The binder covers a surface of signal peptidase I from Bacillales made of a helix with a nonpolar face, a hydrophobic pocket between exposed strand edges, and a neighbouring charged patch.

Target sequence: MSNVNPLGSSIKSILAKKGWVDIPASGVSMFPLIKEGDICRFVPLSAELDLKKGDVYLFQTEDGQLIGHRYYHSFLKNQILFHAFKGDSNVQFDPPLSPEQLIGKLISIKKKRSVLKTGGRVTRIWTRFILSFPTVPVYCKKGFYYWRRLKEIASRKGQSNGSH

Starting minibinder, 72 residues: MSFEERLRRNRSPAEAWPFLNREARREARERGAPVPPPEQGFGSAAGMTPEQVRRLVAALEALNDESERAEQ

Structure prediction before any mutation:
């Protein structure tokens, strides 16, 4: 019996039956490519299990969370194969990922008014940029939330000053 | 009809998935169960009851049926 997340097992079943699965995204670790509420489409892994640097994969963590992060490279640790993944706006790499934790590959992101395909020109250019400058999304996220925080504070101060 | 069934009936599948995830995480915290910090995530079974997991799966299946119909 595996320690597989039951939610991950259900997603694998949908993938086997339909060939794809749509899942609403949450969190901010792939900011700005993936934002909260975007509907991400995943497909089964290739039979050859050859991961491509810069592609985004769905995997399950040991504590049962389903995560979609970018693949960078593979390595051996004590003769065991692991994969290195990182969220675009995270500073640190994820813990080493074993192959059985992989669930699917991201192929599209449905946004409010558009759909980004991972094979599309815009997405490929973005991926090349991120691989060359991996710290940029980290600072973009920090700047974006800092600006939102200042705007929130200014709104509260304006309301307080106006209540005289 | 149960409160939970009424609630599900009044939510689209795309809204039900994140709602159920948030409620299950809140309930797990209230029980003192470990709940990992959010990441770029697509759901979690950590600290959830089997019933909560079944509801998540049902919501996901409903979303995917809706997507399939919209593409036909």
């Amino acid at each position: 019996m595996s320690n597989v997340n039951p939610l991950g097992s259900s997603i694998k079943s949908i993938l086997a039956k339909k060939g794809w699965v749509d899942i609403p995204a949450s969190g901010v670790s792939m900011f700005p490519l993936i934002k909260e509420g975007d509907i991400c489409r995943f497909v089964p892994l290739s039979a050859e299990l050859d991961l491509k640097k810069g592609d985004v994969y769905l995997f399950q963590t040991e504590d049962g969370q389903l995560i979609g992060h970018r693949y960078y490279h593979s390595f051996l640790k004590n003769q065991i194969l692991f994969h290195a993944f990182k969220g675009d706006s995270n500073v640190q790499f994820d813990p080493p990922l074993s192959p059985e934790q992989l669930i699917g590959k991201l192929i599209s992101i449905k946004k409010k008014r558009s759909v980004l395909k991972t094979g599309g020109r815009v997405t490929r250019i973005w991926t090349r940029f991120i691989l060359s400058f991996p710290t940029v999304p980290v600072y973009c996220k920090k700047g974006f939330y800092y600006w939102r925080r200042l705007k929130e504070i200014a709104s509260r101060k304006g309301q307080s000053n106006g209540s005289h | 009809m149960s409160f939970e069934e009424r609630l599900r009936r009044n939510r689209s599948p795309a809204e039900a998935w994140p709602f159920l995830n948030r409620e299950a995480r809140r309930e797990a915290r209230e029980r003192g169960a470990p709940v990992p910090p959010p990441e770029q995530g697509f759901g979690s079974a950590a600290g959830m009851t089997p019933e909560q997991v079944r509801r998540l799966v049902a919501a996901l299946e409903a979303l995917n049926d809706e997507s399939e119909r919209a593409e036909q």

All structures and shifts in binding here come from computation, not experiment. Each round makes swaps in the parent, the best design so far, and only an improved variant replaces it.

## Round 1

Binder Asp65 and Glu71 form salt bridges with target Lys18 and Arg41, respectively. Is there any binding penalty from Asp65Val with Glu71Trp?

Yes, a penalty is predicted. Val65 hardly reaches Lys18, while Trp71 lies against target Arg41, Ser108 and Lys110. The added packing apparently cannot repay the lost charge pairing.

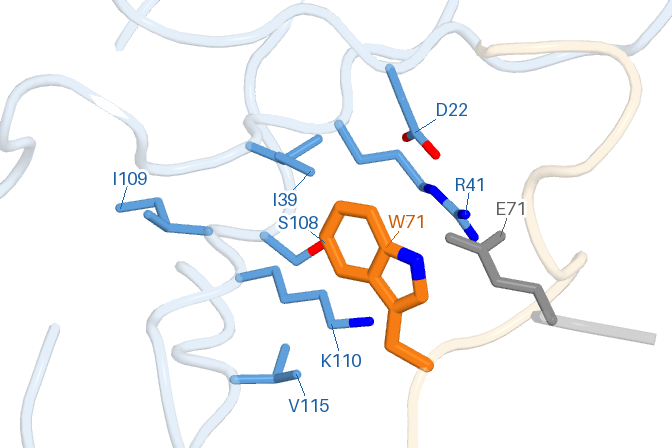
Glu71Trp, with the old side chain (gray) overlaid on the pose of the new (orange), beside target Arg41, Ser108 and Lys110 (blue). The close-ups each come from a single predicted structure, whose polar contacts are dashed; the text counts only contacts that most of the models share.

## Round 2

Binder Ala46 grazes target Asp63, and Leu60 nestles against target Ile11, Ile14 and Ile23. Binder Ser67 hydrogen-bonds to target Asp22, and Glu68 pairs with target Lys18. Is the binder improved by Ala46Pro, Leu60Glu, Ser67Asp and Glu68Gln?

It appears not; predicted binding worsens greatly. No reliable pose emerges to explain why, though placing carboxylates among isoleucines and beside Asp22 is plausibly costly.

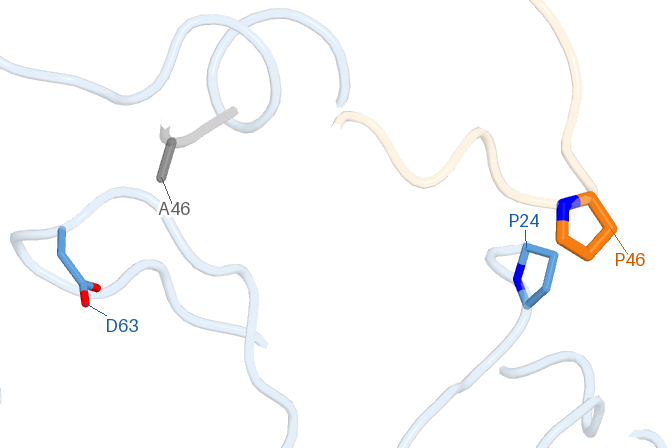
Ala46Pro, laid onto the parent's pose, near target Pro24 and Asp63.

## Round 3

In the binder's loop, Glu39 rests on target Gln65 and Ile67, while Phe42 fills the pocket that includes target Ile23, Cys40 and Leu58. Can you tell whether Glu39Arg with Phe42Val damages the interface?

Yes, modelled binding suffers. Arg39 makes only glancing contact. Val42 keeps the backbone hydrogen bond to target Leu66 but touches only that residue and Ile23, suggesting that valine is too short for the pocket.

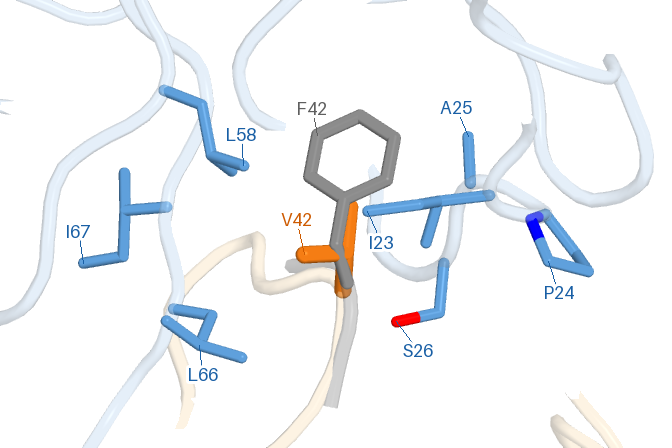
Phe42Val among target Ile23, Pro24, Leu58 and Leu66.

## Round 4

Binder Glu39 lies on target Gln65 and Ile67; Gln40 touches target Ser29 and Met30, its backbone bonding to the serine. Does the Glu39Asp, Gln40Phe variant gain or lose affinity?

Neither; predicted affinity is about the same, so the parent stays. Both new residues merely skim the target, while binder Asn64 gains a backbone hydrogen bond to target Lys18. The original contacts may contribute little, or their loss may be offset.

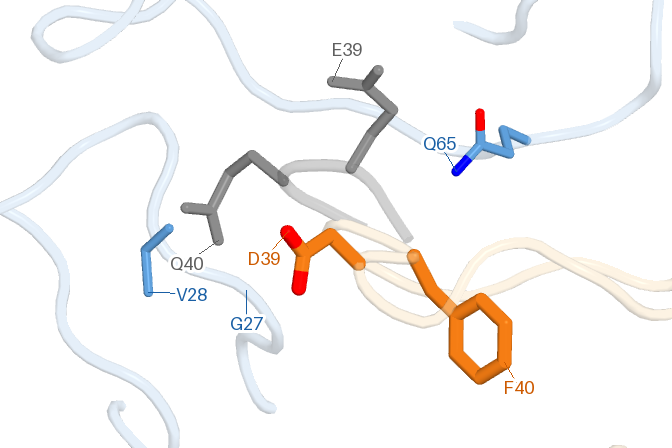
Gln40Phe and Glu39Asp near target Gly27, Val28 and Gln65, with the parent overlaid on the new pose.

## Round 5

Binder Glu39 still touches target Gln65 and Ile67, and Leu56, in the third helix, meets target Leu7. Do Glu39Arg and Leu56Lys make a better or a worse binder?

A worse one, by prediction. Arg39 gains a salt bridge to target Asp63, and Lys56 still reaches Leu7, but binder Trp17 loses that leucine. A charge on this nonpolar patch may outweigh the new bridge, although arginine could share the blame.

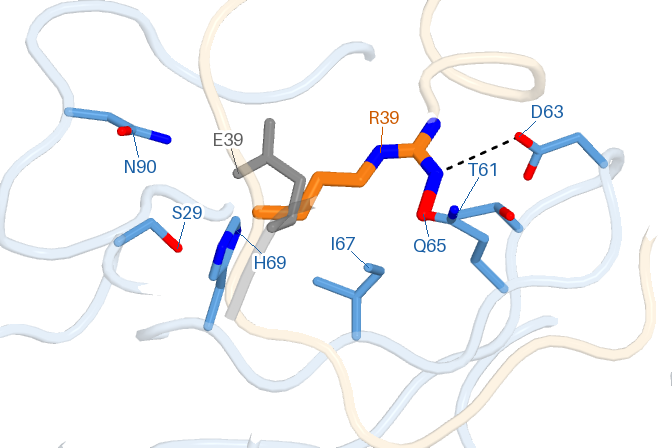
Glu39Arg beside target Asp63, Gln65 and Ile67.

## Round 6

Along the binder's third helix, Leu63 touches target Pro24, while Asp65 and Glu71 pair with target Lys18 and Arg41. If you try Leu63Pro, Asp65Glu and Glu71Val, what do you anticipate?

A steep decline in computed binding. The binder cannot be placed with confidence. Proline lacks the amide hydrogen a helix needs and may distort it, while valine cannot form a salt bridge.

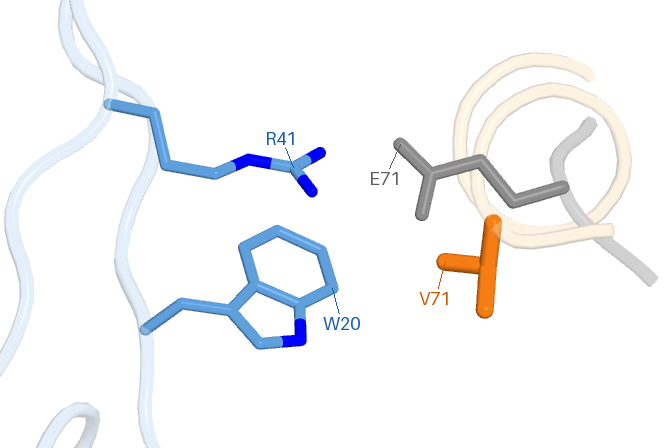
Glu71Val, laid onto the parent's pose, near target Trp20 and Arg41.

## Round 7

Binder Gly41 hydrogen-bonds to target Ser26, Leu56 and Leu60 cover the target's helix, and Asp65 pairs with target Lys18. Any binding penalty from Gly41Trp, Leu56Ile, Leu60Glu and Asp65Trp?

Yes, a heavy predicted penalty. Without a trustworthy pose, the cause is uncertain. Glutamate again replaces a leucine that faces isoleucines, and tryptophan may crowd the loop where glycine fits.

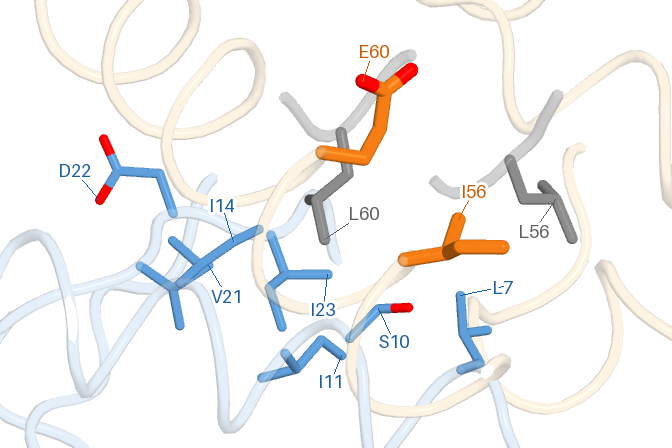
Leu60Glu and Leu56Ile, laid onto the parent's pose, near target Leu7, Ile11, Ile14 and Ile23.

## Round 8

Pro18, in the binder's second helix, touches target Pro24, and binder Val57 touches target Ser10. Is the binder improved by Pro18Tyr with Val57His?

It appears so; predicted binding improves, and this variant becomes the parent. Tyr18 keeps the Pro24 contact and hydrogen-bonds to the backbone of target Ala25 and Gly37, while His57 bonds to Ser10. Tyrosine's long reach and hydroxyl plausibly help, but the swaps are not tested separately.

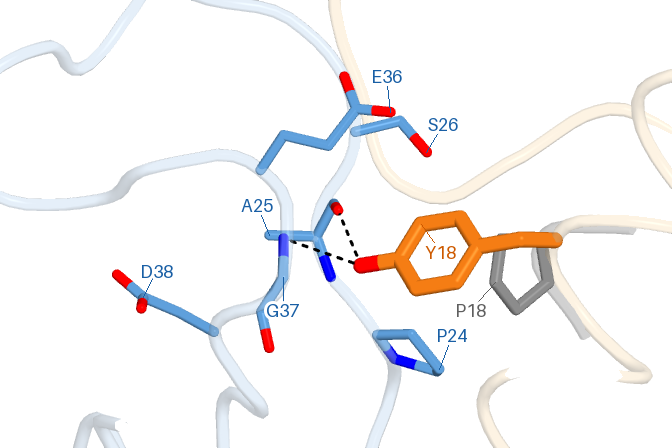
Pro18Tyr beside target Pro24, Ala25 and Gly37.

## Round 9

Binder Gly43 and Ser44 hydrogen-bond to the backbone of target Leu66 and Gly64, respectively. Binder Ala46 brushes target Asp63, and Leu63 meets target Pro24. Would you say Gly43Ala, Ser44Asp, Ala46Arg and Leu63Met damage the interface?

Yes, binding is expected to suffer badly. Arg46 pairs with Asp63 and Met63 packs more widely, but Asp44 loses the Gly64 bond and binder Tyr18 leaves target Pro24 and Ala25. Larger loop residues may disturb the fit elsewhere.

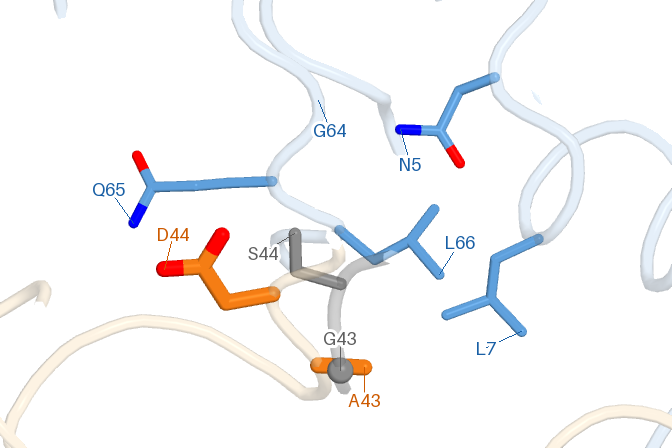
Gly43Ala and Ser44Asp beside target Gly64, Gln65 and Leu66.

## Round 10

Binder Val53 grazes target Pro6, Leu60 sits among the target's isoleucines, and Glu61 touches target Ile14. Does the Val53Tyr, Leu60Arg, Glu61Phe variant gain or lose affinity?

It loses a great deal of predicted affinity, and no dependable pose remains. Positive charge at position 60 seems no more welcome than negative, though the new aromatic rings may also interfere.

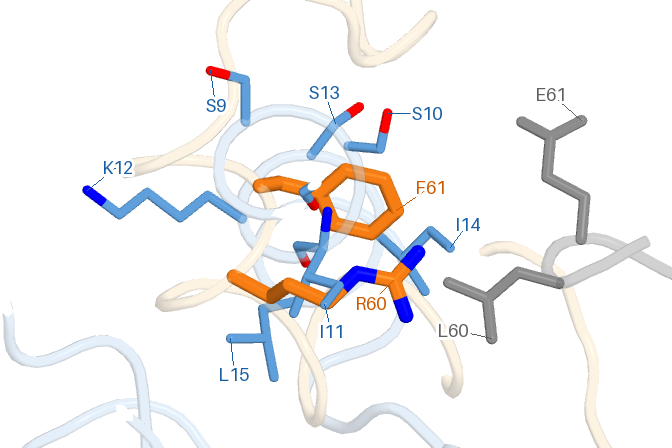
Leu60Arg and Glu61Phe, laid onto the parent's pose, near target Leu7, Ile11 and Ile14.

## Round 11

Binder Pro36 touches target Gln65, His57 bonds to target Ser10, and Glu71 pairs with target Arg41. Could you assess whether Pro36Val, His57Phe and Glu71Phe give a better or a worse binder?

A worse binder, as modelled. Val36 retains Gln65, Phe57 lies on target Ser10 and Ile14, and Phe71 rests on Arg41. Neither ring can keep its predecessor's polar bond, and the missing salt bridge is a likely cost.

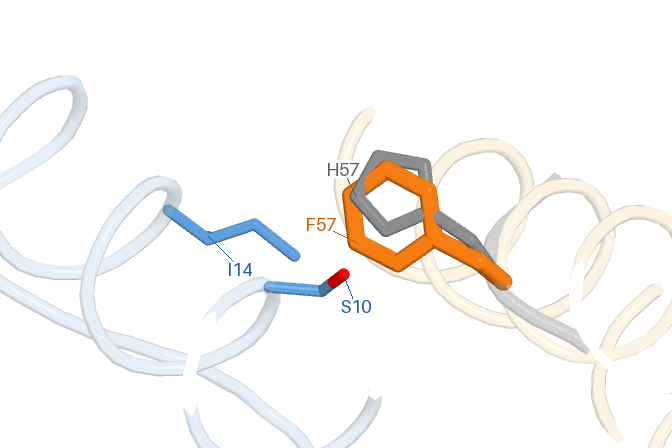
His57Phe beside target Ser10 and Ile14.

## Round 12

In this parent, Glu39 shares a backbone hydrogen bond with target Val28, Gln40 only skims the surface, and His57 bonds to target Ser10. What would you anticipate from Glu39Asp, Gln40Asp and His57Val?

A predicted improvement, and all three swaps carry forward. Asp39 touches target Ser26, Asp40 hydrogen-bonds to target Val28 and Ser29, and Val57 meets target Leu7 and Ser10. A short carboxylate at position 40 probably suits the backbone amides of that target loop. Histidine proves dispensable, which points toward Tyr18 in round 8.

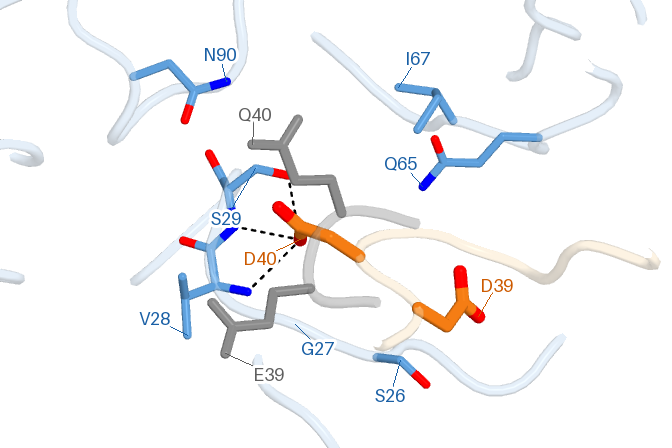
Gln40Asp and Glu39Asp beside target Ser26, Gly27, Val28 and Ser29.

## Round 13

Binder Asp40 holds target Val28 and Ser29, Asn64 bonds to the backbone of target Asp22, and Glu71 pairs with target Arg41. Any binding penalty from Asp40Thr, Asn64Asp and Glu71Asp?

Yes, a large one is computed. Thr40 gives up the loop's hydrogen bonds, and the shorter Asp71 scarcely reaches Arg41. Asp64 keeps its bond and pairs with target Lys18, but brings negative charge close to Asp22. Repulsion and lost bonds probably add up.

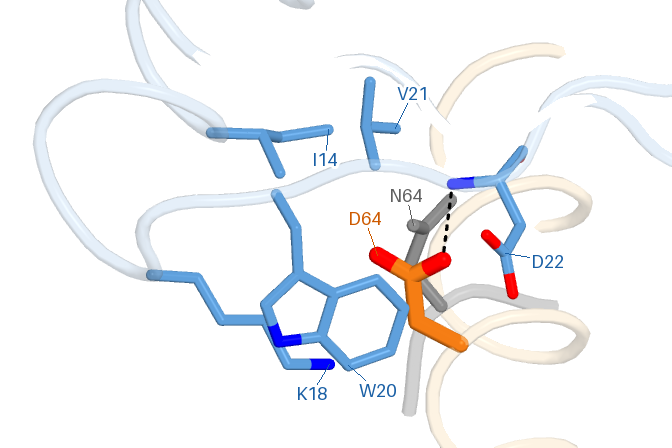
Asn64Asp among target Lys18, Trp20, Val21 and Asp22.

## Round 14

Binder Tyr18 bonds to target Ala25 and Gly37, and Asp40 to target Val28 and Ser29. Binder Ser44 touches target Gln65, and Glu71 pairs with target Arg41. Is the binder improved by Tyr18Trp, Asp40Gly, Ser44Thr and Glu71Val?

It appears not; modelled binding worsens. Trp18 and Val71 make no lasting contact, and Gly40 offers only a backbone bond to Ser29. Thr44 gains a bond to target Leu66, seemingly too little to replace the polar groups removed.

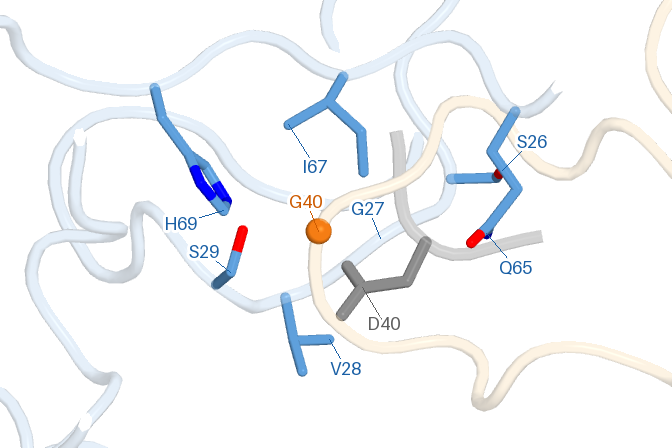
Asp40Gly beside target Gly27, Val28 and Ser29.

## Round 15

Binder Asn10 and Asn21 have no consistent target contact, Ala45 grazes target Asn5, and Ser67 touches target Trp20 and bonds to target Asp22. Can you tell whether Asn10Gln, Asn21Gln, Ala45Ser and Ser67Arg damage the interface?

No, they are predicted to benefit binding, and this variant becomes the parent. Ser45 hydrogen-bonds to the backbone of target Gly64. Arg67 lies on Trp20 and forms a salt bridge with Asp22, despite the nearby positive charge of target Arg41. These contacts are the likelier explanation, since neither glutamine engages the target.

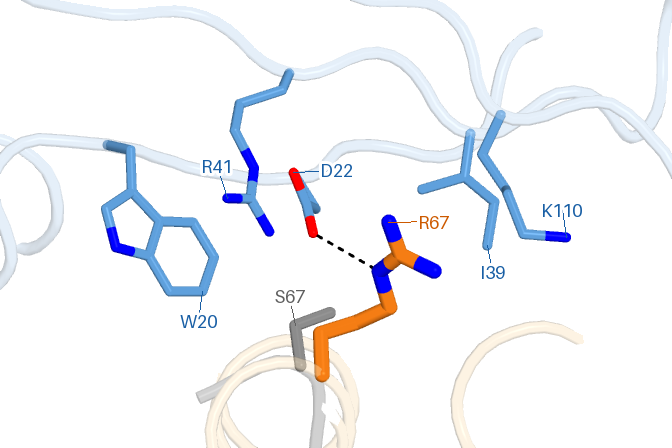
Ser67Arg beside target Trp20, Asp22 and Arg41.

## Round 16

Binder Leu60 contacts target Ile11, Ile14 and Ile23, while Arg67 pairs with target Asp22. Does the Leu60Met, Arg67Asp variant gain or lose affinity?

It is predicted to lose affinity. Met60 misses Ile23, Asp67 faces the like charge of Asp22, and binder Asp65 loses its bridge to target Lys18. Turning attraction into repulsion probably hurts, and looser packing may contribute.

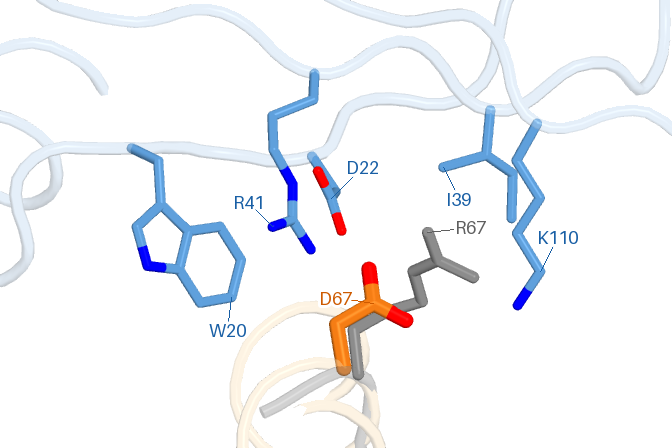
Arg67Asp beside target Trp20, Asp22 and Arg41.

## Round 17

Binder Gly43 bonds to the backbone of target Leu66. Binder Val57, Leu60 and Leu63 rest on the target's Ser10, isoleucines and Pro24, respectively. If you try Gly43Lys, Val57Ser, Leu60Ala and Leu63Val, what do you anticipate?

A sharp decline in predicted binding. Lys43 keeps the backbone bond, Ser57 bonds to Ser10 and Val63 still touches Pro24, but Ala60 hardly reaches the isoleucines. Hollowing out this hydrophobic contact is a likely cause, perhaps alongside strain from replacing the loop glycine.

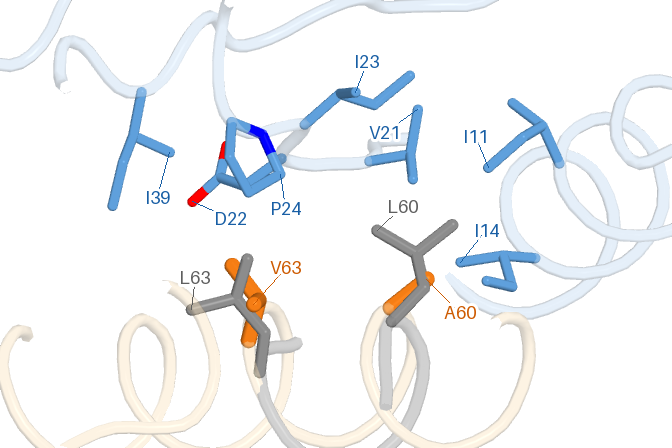
Leu60Ala and Leu63Val near target Ile11, Ile14, Ile23 and Pro24.

## What the target wants

The best design comes from round 15: MSFEERLRRQRSPAEAWYFLQREARREARERGAPVPPPDDGFGSSAGMTPEQVRRLVAALEALNDERERAEQ

It carries Asn10Gln, Pro18Tyr, Asn21Gln, Glu39Asp, Gln40Asp, Ala45Ser and Ser67Arg. Its predicted binding is far better than the starting design's, and its interface is modelled with confidence.

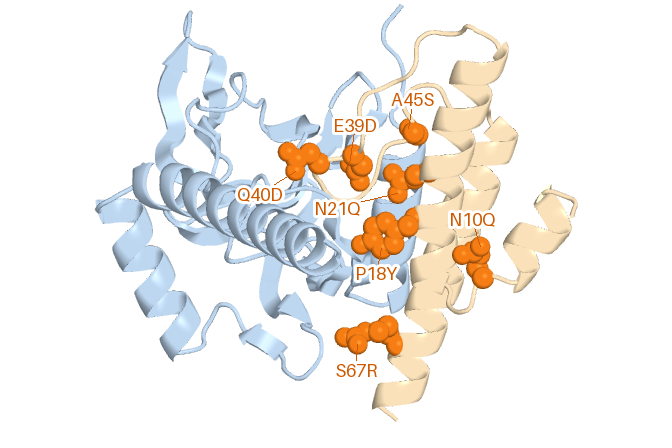
The final complex, with the target pale blue, the binder pale orange and side chains that differ from the start as orange spheres.

Because every round combines swaps, preferences at single positions are inferences. The predictions favor well-fitted hydrophobic anchors: the binder's Phe42 in the pocket and its Leu60 against the isoleucines, flanked by Leu56 and Leu63. In the binder's loop, they favor glycines at 41 and 43 and serines at 44 and 45, small residues that let the backbones approach each other.

Around these anchors, they favor polar groups with the reach to meet a partner. Binder Tyr18, Asp40 and Asn64 hydrogen-bond to the target's backbone, while binder Asp65, Arg67 and Glu71 complement target Lys18, Asp22 and Arg41, respectively.

They disfavor a charged or tiny side chain at binder position 60, a small one at 42, proline within the third helix, acids at 64 or 67 beside target Asp22, and trading salt bridges for nonpolar bulk.